Problems in binding stage V sporulation protein S with a small helical protein

How can one small protein satisfy a surface that is greasy in one place and charged in the next? The target is stage V sporulation protein S from Nonomuraea. At the site considered here, the target's F19, L22, L26, F30, I71, V113, P107 and M108 offer nonpolar surface, while its K23, E29, E38, R42, R69, E110 and D112 carry charge. A binder has to cover the first group without stranding the charges of the second.

Every structure and every outcome below is computed; nothing here has been measured in a laboratory.

Target sequence: MQGLFVIYQKNSRRSYSGFTYLKMNLEQEFHMSEVANETVLRVSASSNASATAAAVAHAVYEGKKVSLRAIGAGAVNQAVKALAIAQSFVGSRGYSLTCRPGFATVPMPEQDVTAIVLHVIVDN

The starting binder has three helices, with a loop between the second and third. Helix 2 lies at the centre of the modelled interface: L18, L22, L25, L26, I27 and M30 meet nonpolar target residues, R15 pairs with the target's E38, and D23 pairs with the target's R42 and R69. The loop adds W38, and helix 3 adds F51, F53 and R49, the last paired with the target's E110. This design is the first baseline. A mutant replaces the baseline only if it is predicted to bind better.

Starting binder sequence: MSEEYKAKKEGMSARQLLSTALDGLLIVEMAENGDKDWAGNMSDEQFDRTFDFAQAFLDEYARRNQ

1. Problem: The mutant L25V/W38Y/D48E trims a leucine on helix 2, swaps one aromatic for another in the loop, and lengthens an acid on helix 3. How does it compare with the baseline?
Solution: The mutant ranks worse in the prediction, so the baseline stays. In the baseline, L25 rests on the target's F19 and W38 on the target's I71 and V113, while D48 has no steady partner. The model finds no reliable placement for the mutant, so its new contacts are unknown, and nothing shows which change is responsible.

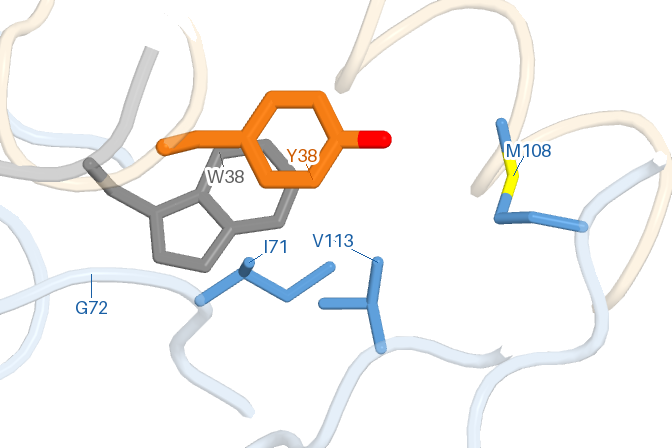
Close-up of W38Y near the target's I71, G72, M108 and V113, with the old side chain gray, the new one orange and the target's residues blue. Throughout, dashed lines are the polar contacts of just the one model drawn; the text goes by what most predictions agree on, which may be fewer bonds.

2. Problem: M12I/R15N/L25V alters a residue just before helix 2 and two on it. Can the interface absorb all three changes?
Solution: The combination is predicted to be severely damaging, and the baseline is kept. The side chain of R15 forms a salt bridge with the target's E38, hydrogen-bonds to the backbone of F30, and lies against F30 and E34. M12 only grazes the target's P107, and L25 covers F19. No dependable pose emerges for the mutant. Asparagine is shorter than arginine and uncharged, so the lost pairing with E38 probably contributes, though the changes were not separated.

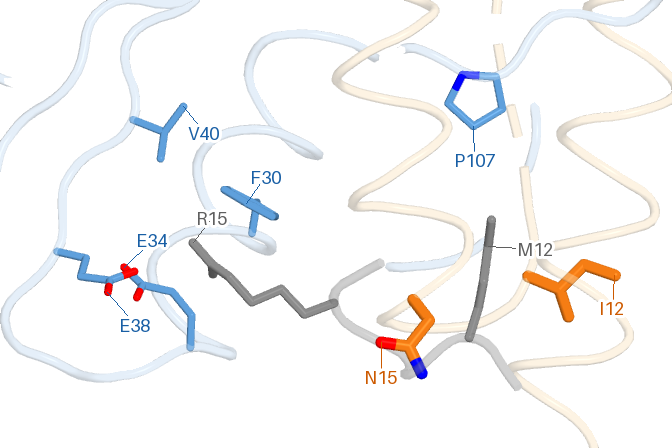
Close-up of R15N and M12I, laid onto the earlier design's pose, with the target's F30, E34, E38, V40 and P107.

3. Problem: What if S19F/F47W/R49F makes the surface more aromatic, with one change on helix 2 and two on helix 3?
Solution: Predicted affinity falls, and the baseline is unchanged. S19 hydrogen-bonds to the target's R42 through both its backbone and its side chain, and also touches F30. F47 lies on R13, and R49 forms a salt bridge with E110. The mutant's own contacts cannot be read, because its modelled pose is not trustworthy. Phenylalanine has no hydroxyl to replace serine's side-chain bond to R42, which may be part of the cost.

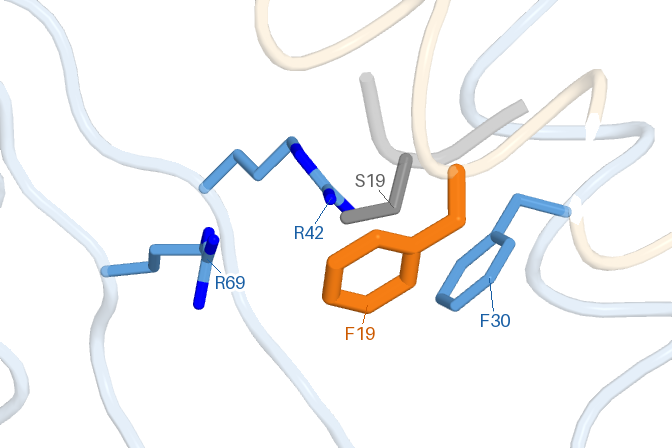
Close-up of S19F with the target's F30, R42 and R69.

4. Problem: M30E/R49E/A62R changes charge at three places, one on helix 2 and two on helix 3. Does the target accept the new pattern?
Solution: The mutant comes out behind in the prediction, leaving the baseline in place. M30 sits on the target's I71; E30 instead contacts A45 and hydrogen-bonds to its backbone. R62, like A62 before it, makes only marginal contact. R15 gains hydrogen bonds to S33, but N33 loses its bond to S46. At position 49 a salt bridge with E110 becomes two negative charges side by side, and that repulsion is a likely contributor to the combined result.

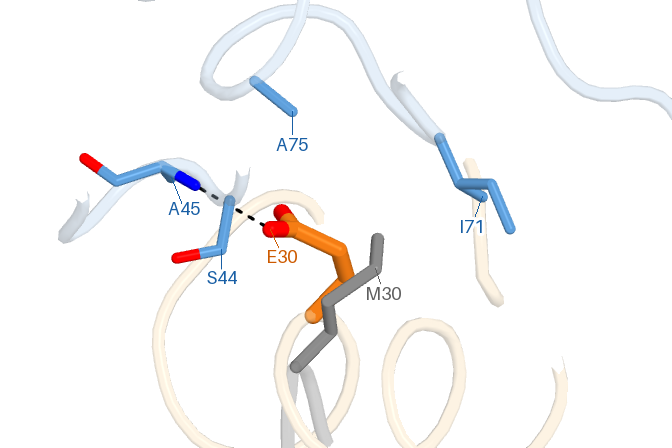
Close-up of M30E with the target's S44, A45, I71 and A75.

5. Problem: L25V is now made alone, shortening one nonpolar side chain in the middle of helix 2. Is so small a change noticeable?
Solution: Yes: it is predicted to impair binding, and the baseline holds. L25 rests on the target's F19, but the model gives no firm position for the mutant, so V25 cannot be assigned contacts. Both side chains are nonpolar, and the contacts do not explain the drop.

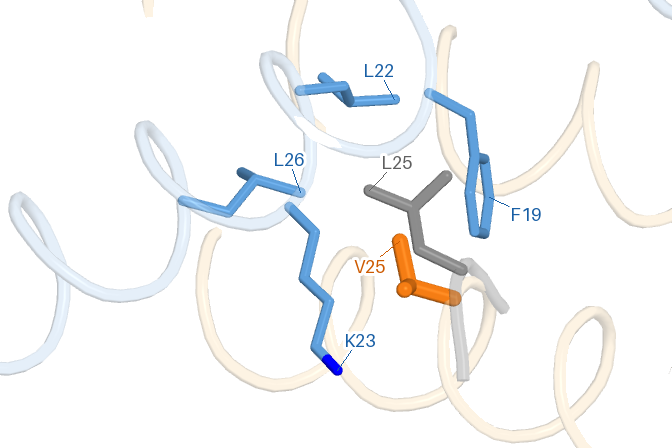
Close-up of L25V with the target's F19, L22, K23 and L26.

6. Problem: T20V/L25V/F47L repeats that change with two companions, a threonine-to-valine swap on helix 2 and a smaller nonpolar residue on helix 3. Does the company matter?
Solution: The mutant is predicted to improve binding and becomes the new baseline. V25 now reaches the target's F19, L22, K23 and L26, where L25 met F19 alone. V20 keeps T20's contact with P107, while L47 gives up F47's contact with R13. R15 gains hydrogen bonds to S33, and S19 loses its backbone bond to R42. The broader nonpolar contact at 25 may help, but L25V alone ranked worse, so the gain belongs to the combination.

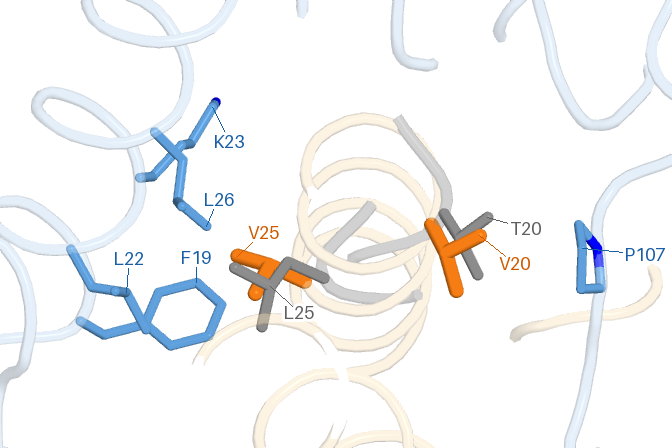
Close-up of L25V and T20V with the target's F19, L22, K23, L26 and P107.

7. Problem: On the new baseline, S19Y/R49Y/F51R places tyrosines on helices 2 and 3 and an arginine on helix 3. What follows?
Solution: The mutant ranks worse in the prediction, and the baseline survives. The binder shifts. Y19 loses serine's hydrogen bond to the target's R42, though its side chain bonds to the backbones of F30 and M32. Y49 still touches E110 and P109 but cannot form R49's salt bridge. R51 keeps F51's contact with F19 and loses the one with L22. Putting a charge where an aromatic ring met nonpolar residues may be unfavorable, although the three effects are not separated.

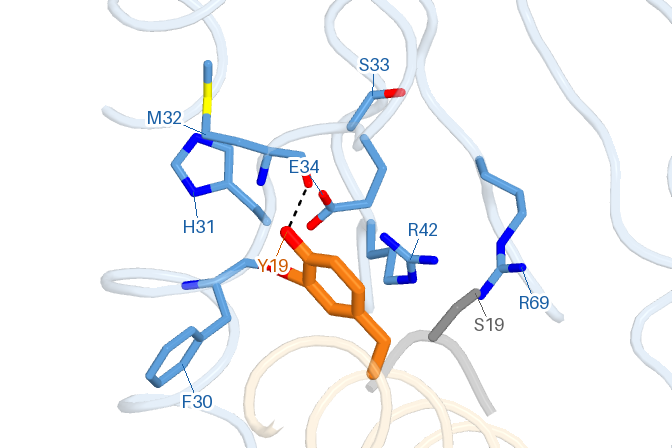
Close-up of S19Y with the target's F30, H31, M32, S33, E34, R42 and R69.

8. Problem: W38Y, in the loop between helices 2 and 3, is made alone. Will the smaller aromatic do?
Solution: Here it is predicted to be strongly damaging, and the baseline remains. W38 lies against the target's V113 in this design. With tyrosine the model reaches no convincing pose, so there are no new contacts to compare, and the old one does not explain so large a loss.

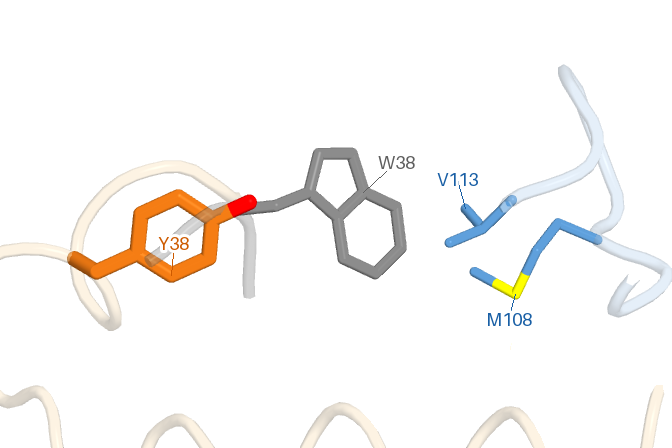
Close-up of W38Y, laid onto the earlier design's pose, with the target's M108 and V113.

9. Problem: L18F puts a larger nonpolar side chain near the start of helix 2. Is there room for it?
Solution: Predicted affinity falls sharply, and the baseline is retained. L18 touches the target's E29 and F30, and the mutant yields no reliable pose. Polarity barely changes here, so the added bulk of the ring is the likelier difficulty, though this remains an inference.

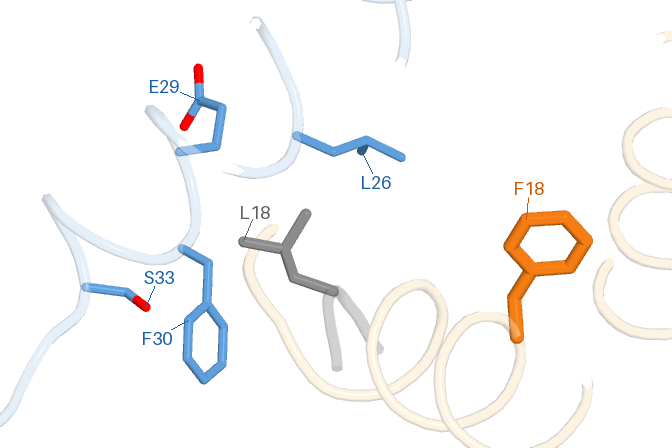
Close-up of L18F, laid onto the earlier design's pose, with the target's L26, E29, F30 and S33.

10. Problem: D48E/F51V/A62S makes three changes on helix 3: a longer acid, a smaller nonpolar residue and an added hydroxyl. What is their joint effect?
Solution: The mutant comes out ahead in the prediction and becomes the baseline. As the binder shifts, V51 contacts the target's G18 and F19, where F51 met F19 and L22; A54 and Q55 now cover L22. E48 makes no more than marginal contact. R15 loses its hydrogen bonds to S33 and its contact with F30. S62 hydrogen-bonds to E29, which alanine's side chain cannot do, and this may help, but the three changes share the credit.

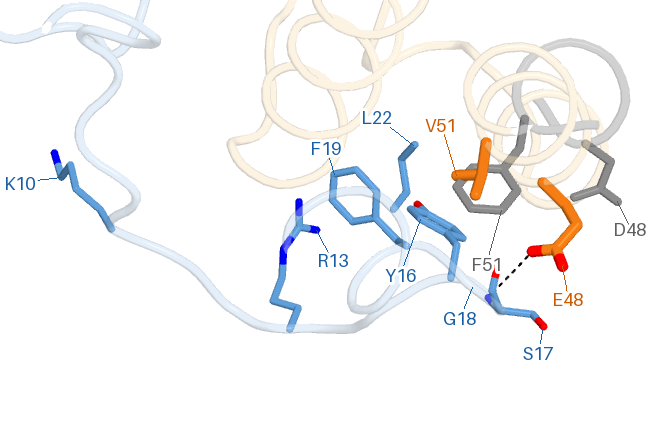
Close-up of F51V and D48E with the target's K10, R13, Y16, S17, G18, F19 and L22.

11. Problem: V25L restores the original leucine on helix 2, now in the improved design. Does it still suit?
Solution: No, the reversal is predicted to impair binding, so V25 stays in the baseline. The pose moves: L25 gains the target's I7, keeps F19, L22 and K23, and loses L26. Elsewhere R15 regains F30, while E29 and E32 lose F19. Valine was the worse choice in the starting design and leucine is the worse choice here, so the preferred size appears to depend on the surroundings.

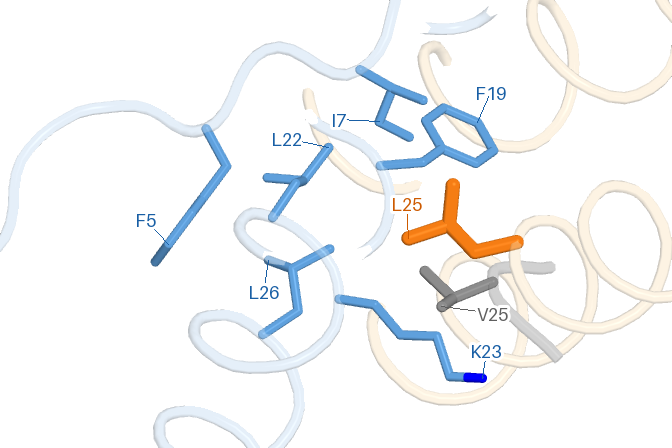
Close-up of V25L with the target's F5, I7, F19, L22, K23 and L26.

12. Problem: M30E, near the end of helix 2, is made alone. Can an acid stand in for methionine?
Solution: It is predicted to be severely damaging, and the baseline is kept. M30 touches the target's S44 and I71; E30 touches I71 and G72. The pose shifts, and both L26 and I27 lose I71 while V25 loses L26. A negative charge is a poor match for nonpolar I71, which plausibly underlies the loss.

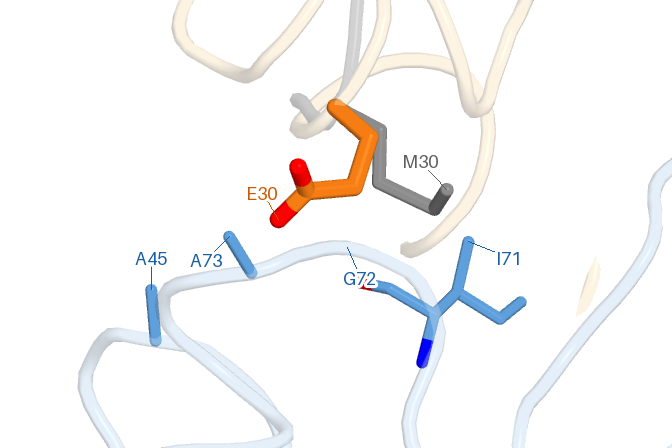
Close-up of M30E, with the old binder laid onto the new pose, and the target's A45, I71, G72 and A73.

13. Problem: V25L/L26E/L47F combines two neighboring changes on helix 2 with a return to phenylalanine on helix 3. Does a new charge near the target's lysine pay off?
Solution: The mutant ranks worse in the prediction, and the baseline stands. E26 does form a salt bridge with the target's K23 and touches S44, but it gives up L26's contacts with R42 and I71. F47 adds F19 to the contact with Y16. In the shifted pose, K8 loses its salt bridge with D112, though Y5 hydrogen-bonds there instead. V25L alone already ranked worse, so it may account for part of the loss.

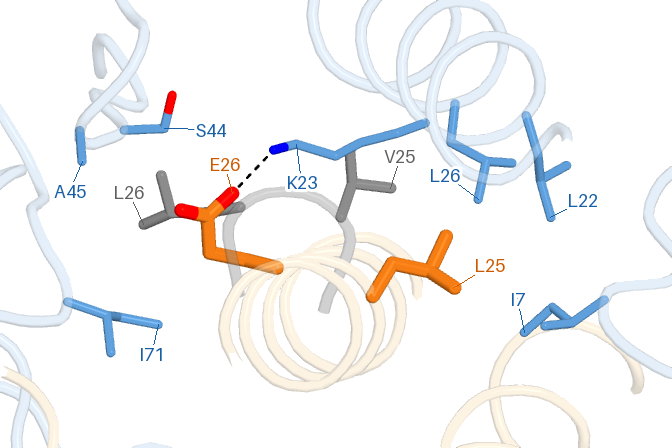
Close-up of V25L and L26E with the target's I7, L22, K23, L26, S44, A45 and I71.

14. Problem: Q55M replaces a polar side chain on helix 3 with a nonpolar one. Does more greasy surface help?
Solution: Not here: predicted affinity falls, and the baseline stays. Q55 lies on the target's L22, whereas M55 turns up against Y8 and F19. The whole pose shifts, V25 loses L22 and L26, and K8's salt bridge with D112 gives way to a hydrogen bond from Y5. The nonpolar contact gained at 55 may not repay what V25 loses.

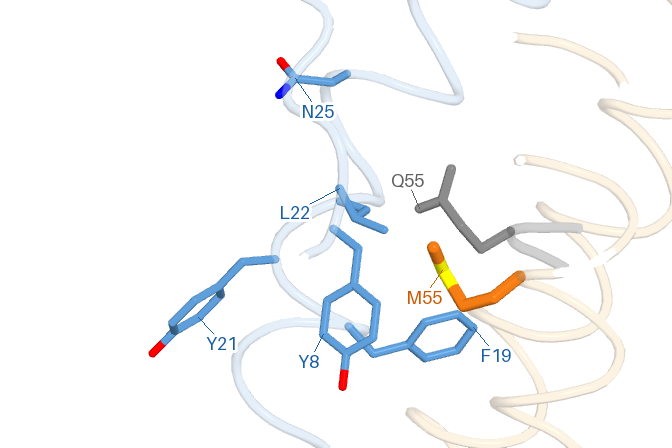
Close-up of Q55M with the target's Y8, F19, Y21, L22 and N25.

15. Problem: D23E/E29T/D44V lengthens one acid and removes two others, across helices 2 and 3. How much do these acids matter?
Solution: Together the changes are predicted to be severely damaging, so the baseline is retained. D23 forms salt bridges with the target's R42 and R69 and touches V106; E29 touches F19; D44 forms a salt bridge with R14. The mutant has no dependable pose, so how many of these contacts survive, and which loss matters most, cannot be said.

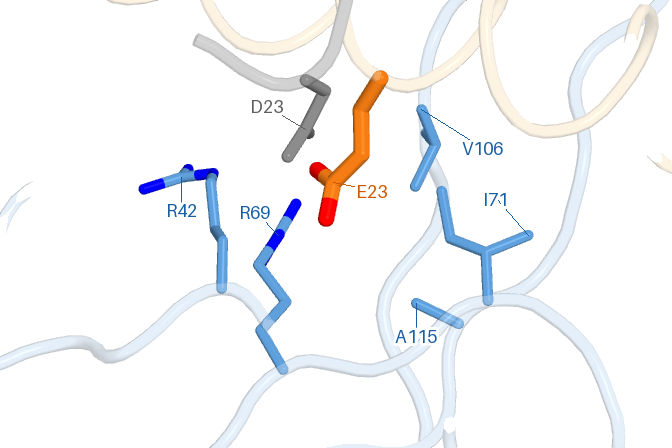
Close-up of D23E, laid onto the earlier design's pose, with the target's R42, R69, I71, V106 and A115.

16. Problem: D44E, on helix 3, keeps the charge and adds length. Is the shorter acid needed?
Solution: Apparently not: the change is predicted to be tolerated, with binding about the same, and the baseline is not replaced. D44's salt bridge with the target's R14 disappears and E44 finds no steady partner. That contact may therefore contribute little.

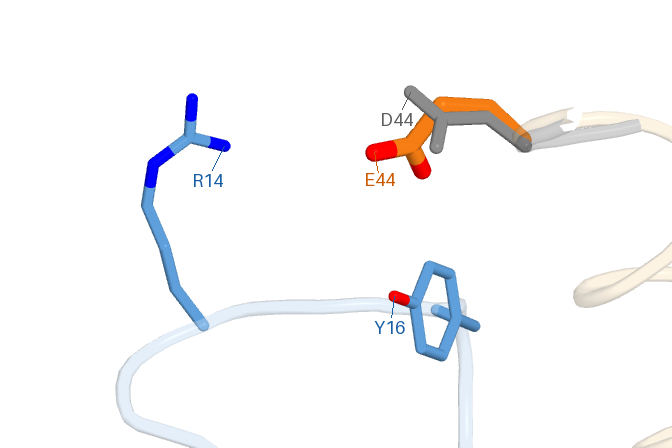
Close-up of D44E with the target's R14 and Y16.

17. Problem: W38Y returns, alone, in a design that now carries E48, V51 and S62. Does the loop still call for tryptophan?
Solution: This time the change is predicted to be advantageous, and the mutant becomes the baseline. Y38 keeps both of W38's contacts, with the target's I71 and V113, while L26 loses I71. The contacts do not explain the gain. They do show that tyrosine, also aromatic, can cover the same patch, and the earlier opposite result points to dependence on the surrounding sequence.

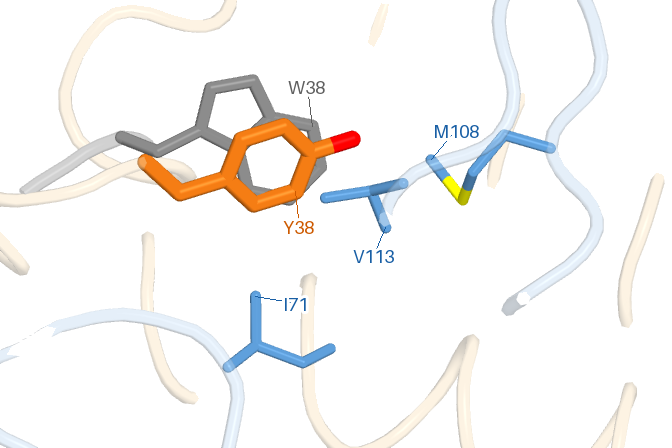
Close-up of W38Y with the target's I71, M108 and V113.

18. Problem: L18T/L22K/D23E makes helix 2 more polar at two positions and lengthens an acid at a third. Does the center of the interface allow it?
Solution: The mutant falls far behind in the prediction, and the baseline holds. E23 keeps the salt bridges with the target's R42 and R69, and K22 still touches L26, F30 and R42. T18 loses L18's slight contacts, and M30 loses I71. Lysine sets a positive charge beside R42, also positive, which may be costly, but the changes were made together.

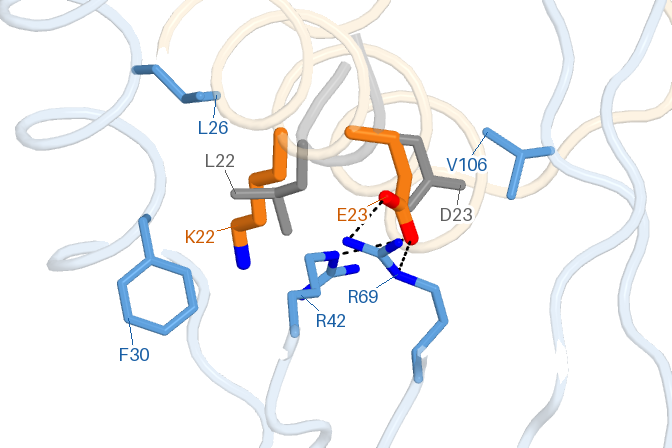
Close-up of D23E and L22K with the target's L26, F30, R42, R69 and V106.

19. Problem: E48R reverses a charge on helix 3. Does the sign matter there?
Solution: Hardly: the mutant ranks about level with the baseline, which is kept. E48 has no steady partner on the target, and R48 only brushes Y16. With so little contact either way, indifference to charge is unsurprising.

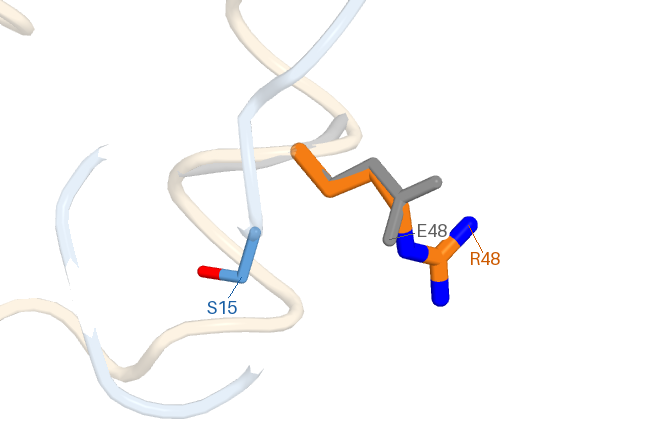
Close-up of E48R with the target's S15.

The best design is therefore the baseline set by W38Y. It differs from the start by T20V, L25V, W38Y, F47L, D48E, F51V and A62S, and it is predicted to bind far better than the starting design.

Final binder sequence: MSEEYKAKKEGMSARQLLSVALDGVLIVEMAENGDKDYAGNMSDEQLERTVDFAQAFLDEYSRRNQ

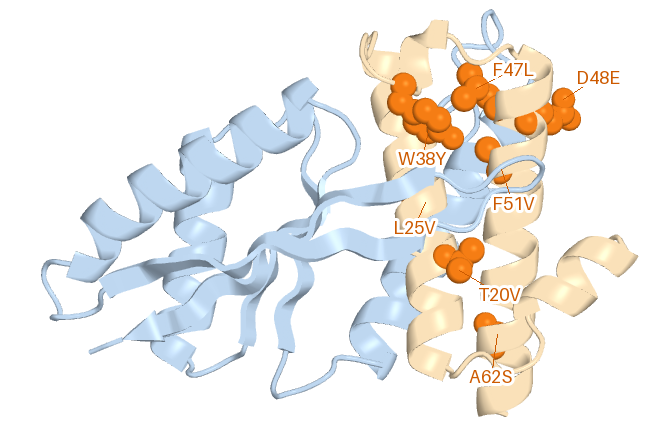
The whole final complex, with the target pale blue, the binder pale orange, and the side chains that differ from the start shown as orange spheres.

What the target asks of a binder

The predictions favor a mostly nonpolar helix 2 laid across the target's F19, L22, L26, F30 and I71. Position 30 gives the clearest lesson: methionine suits I71, and glutamate ranks far worse even alone. Position 18 favors leucine over the larger phenylalanine. Leucine is also kept at 22 and 26, but their charged replacements were tried only in combinations. At 25, valine is favored in the final setting, though not in the starting one.

Charge belongs at the edges, matched to its partner. The models pair R15 with the target's E38, D23 with R42 and R69, and R49 with E110. Every mutant altering one of these ranks worse, but always alongside other changes, so their individual worth is unproven. Keeping a small serine at 19, bonded to R42, has the same qualified support.

In the loop, position 38 needs an aromatic to cover I71 and V113, with tyrosine preferred only in the later design. On helix 3, glutamine is favored over methionine at 55; valine at 51 and serine at 62 arrived together in a better mutant; and positions 44 and 48 leave room for choice.

What the predictions advise against is a charge facing I71, extra bulk at 18, and a like charge beside E110. They also advise retesting a change once its neighbors differ, since positions 25 and 38 both reversed their preference.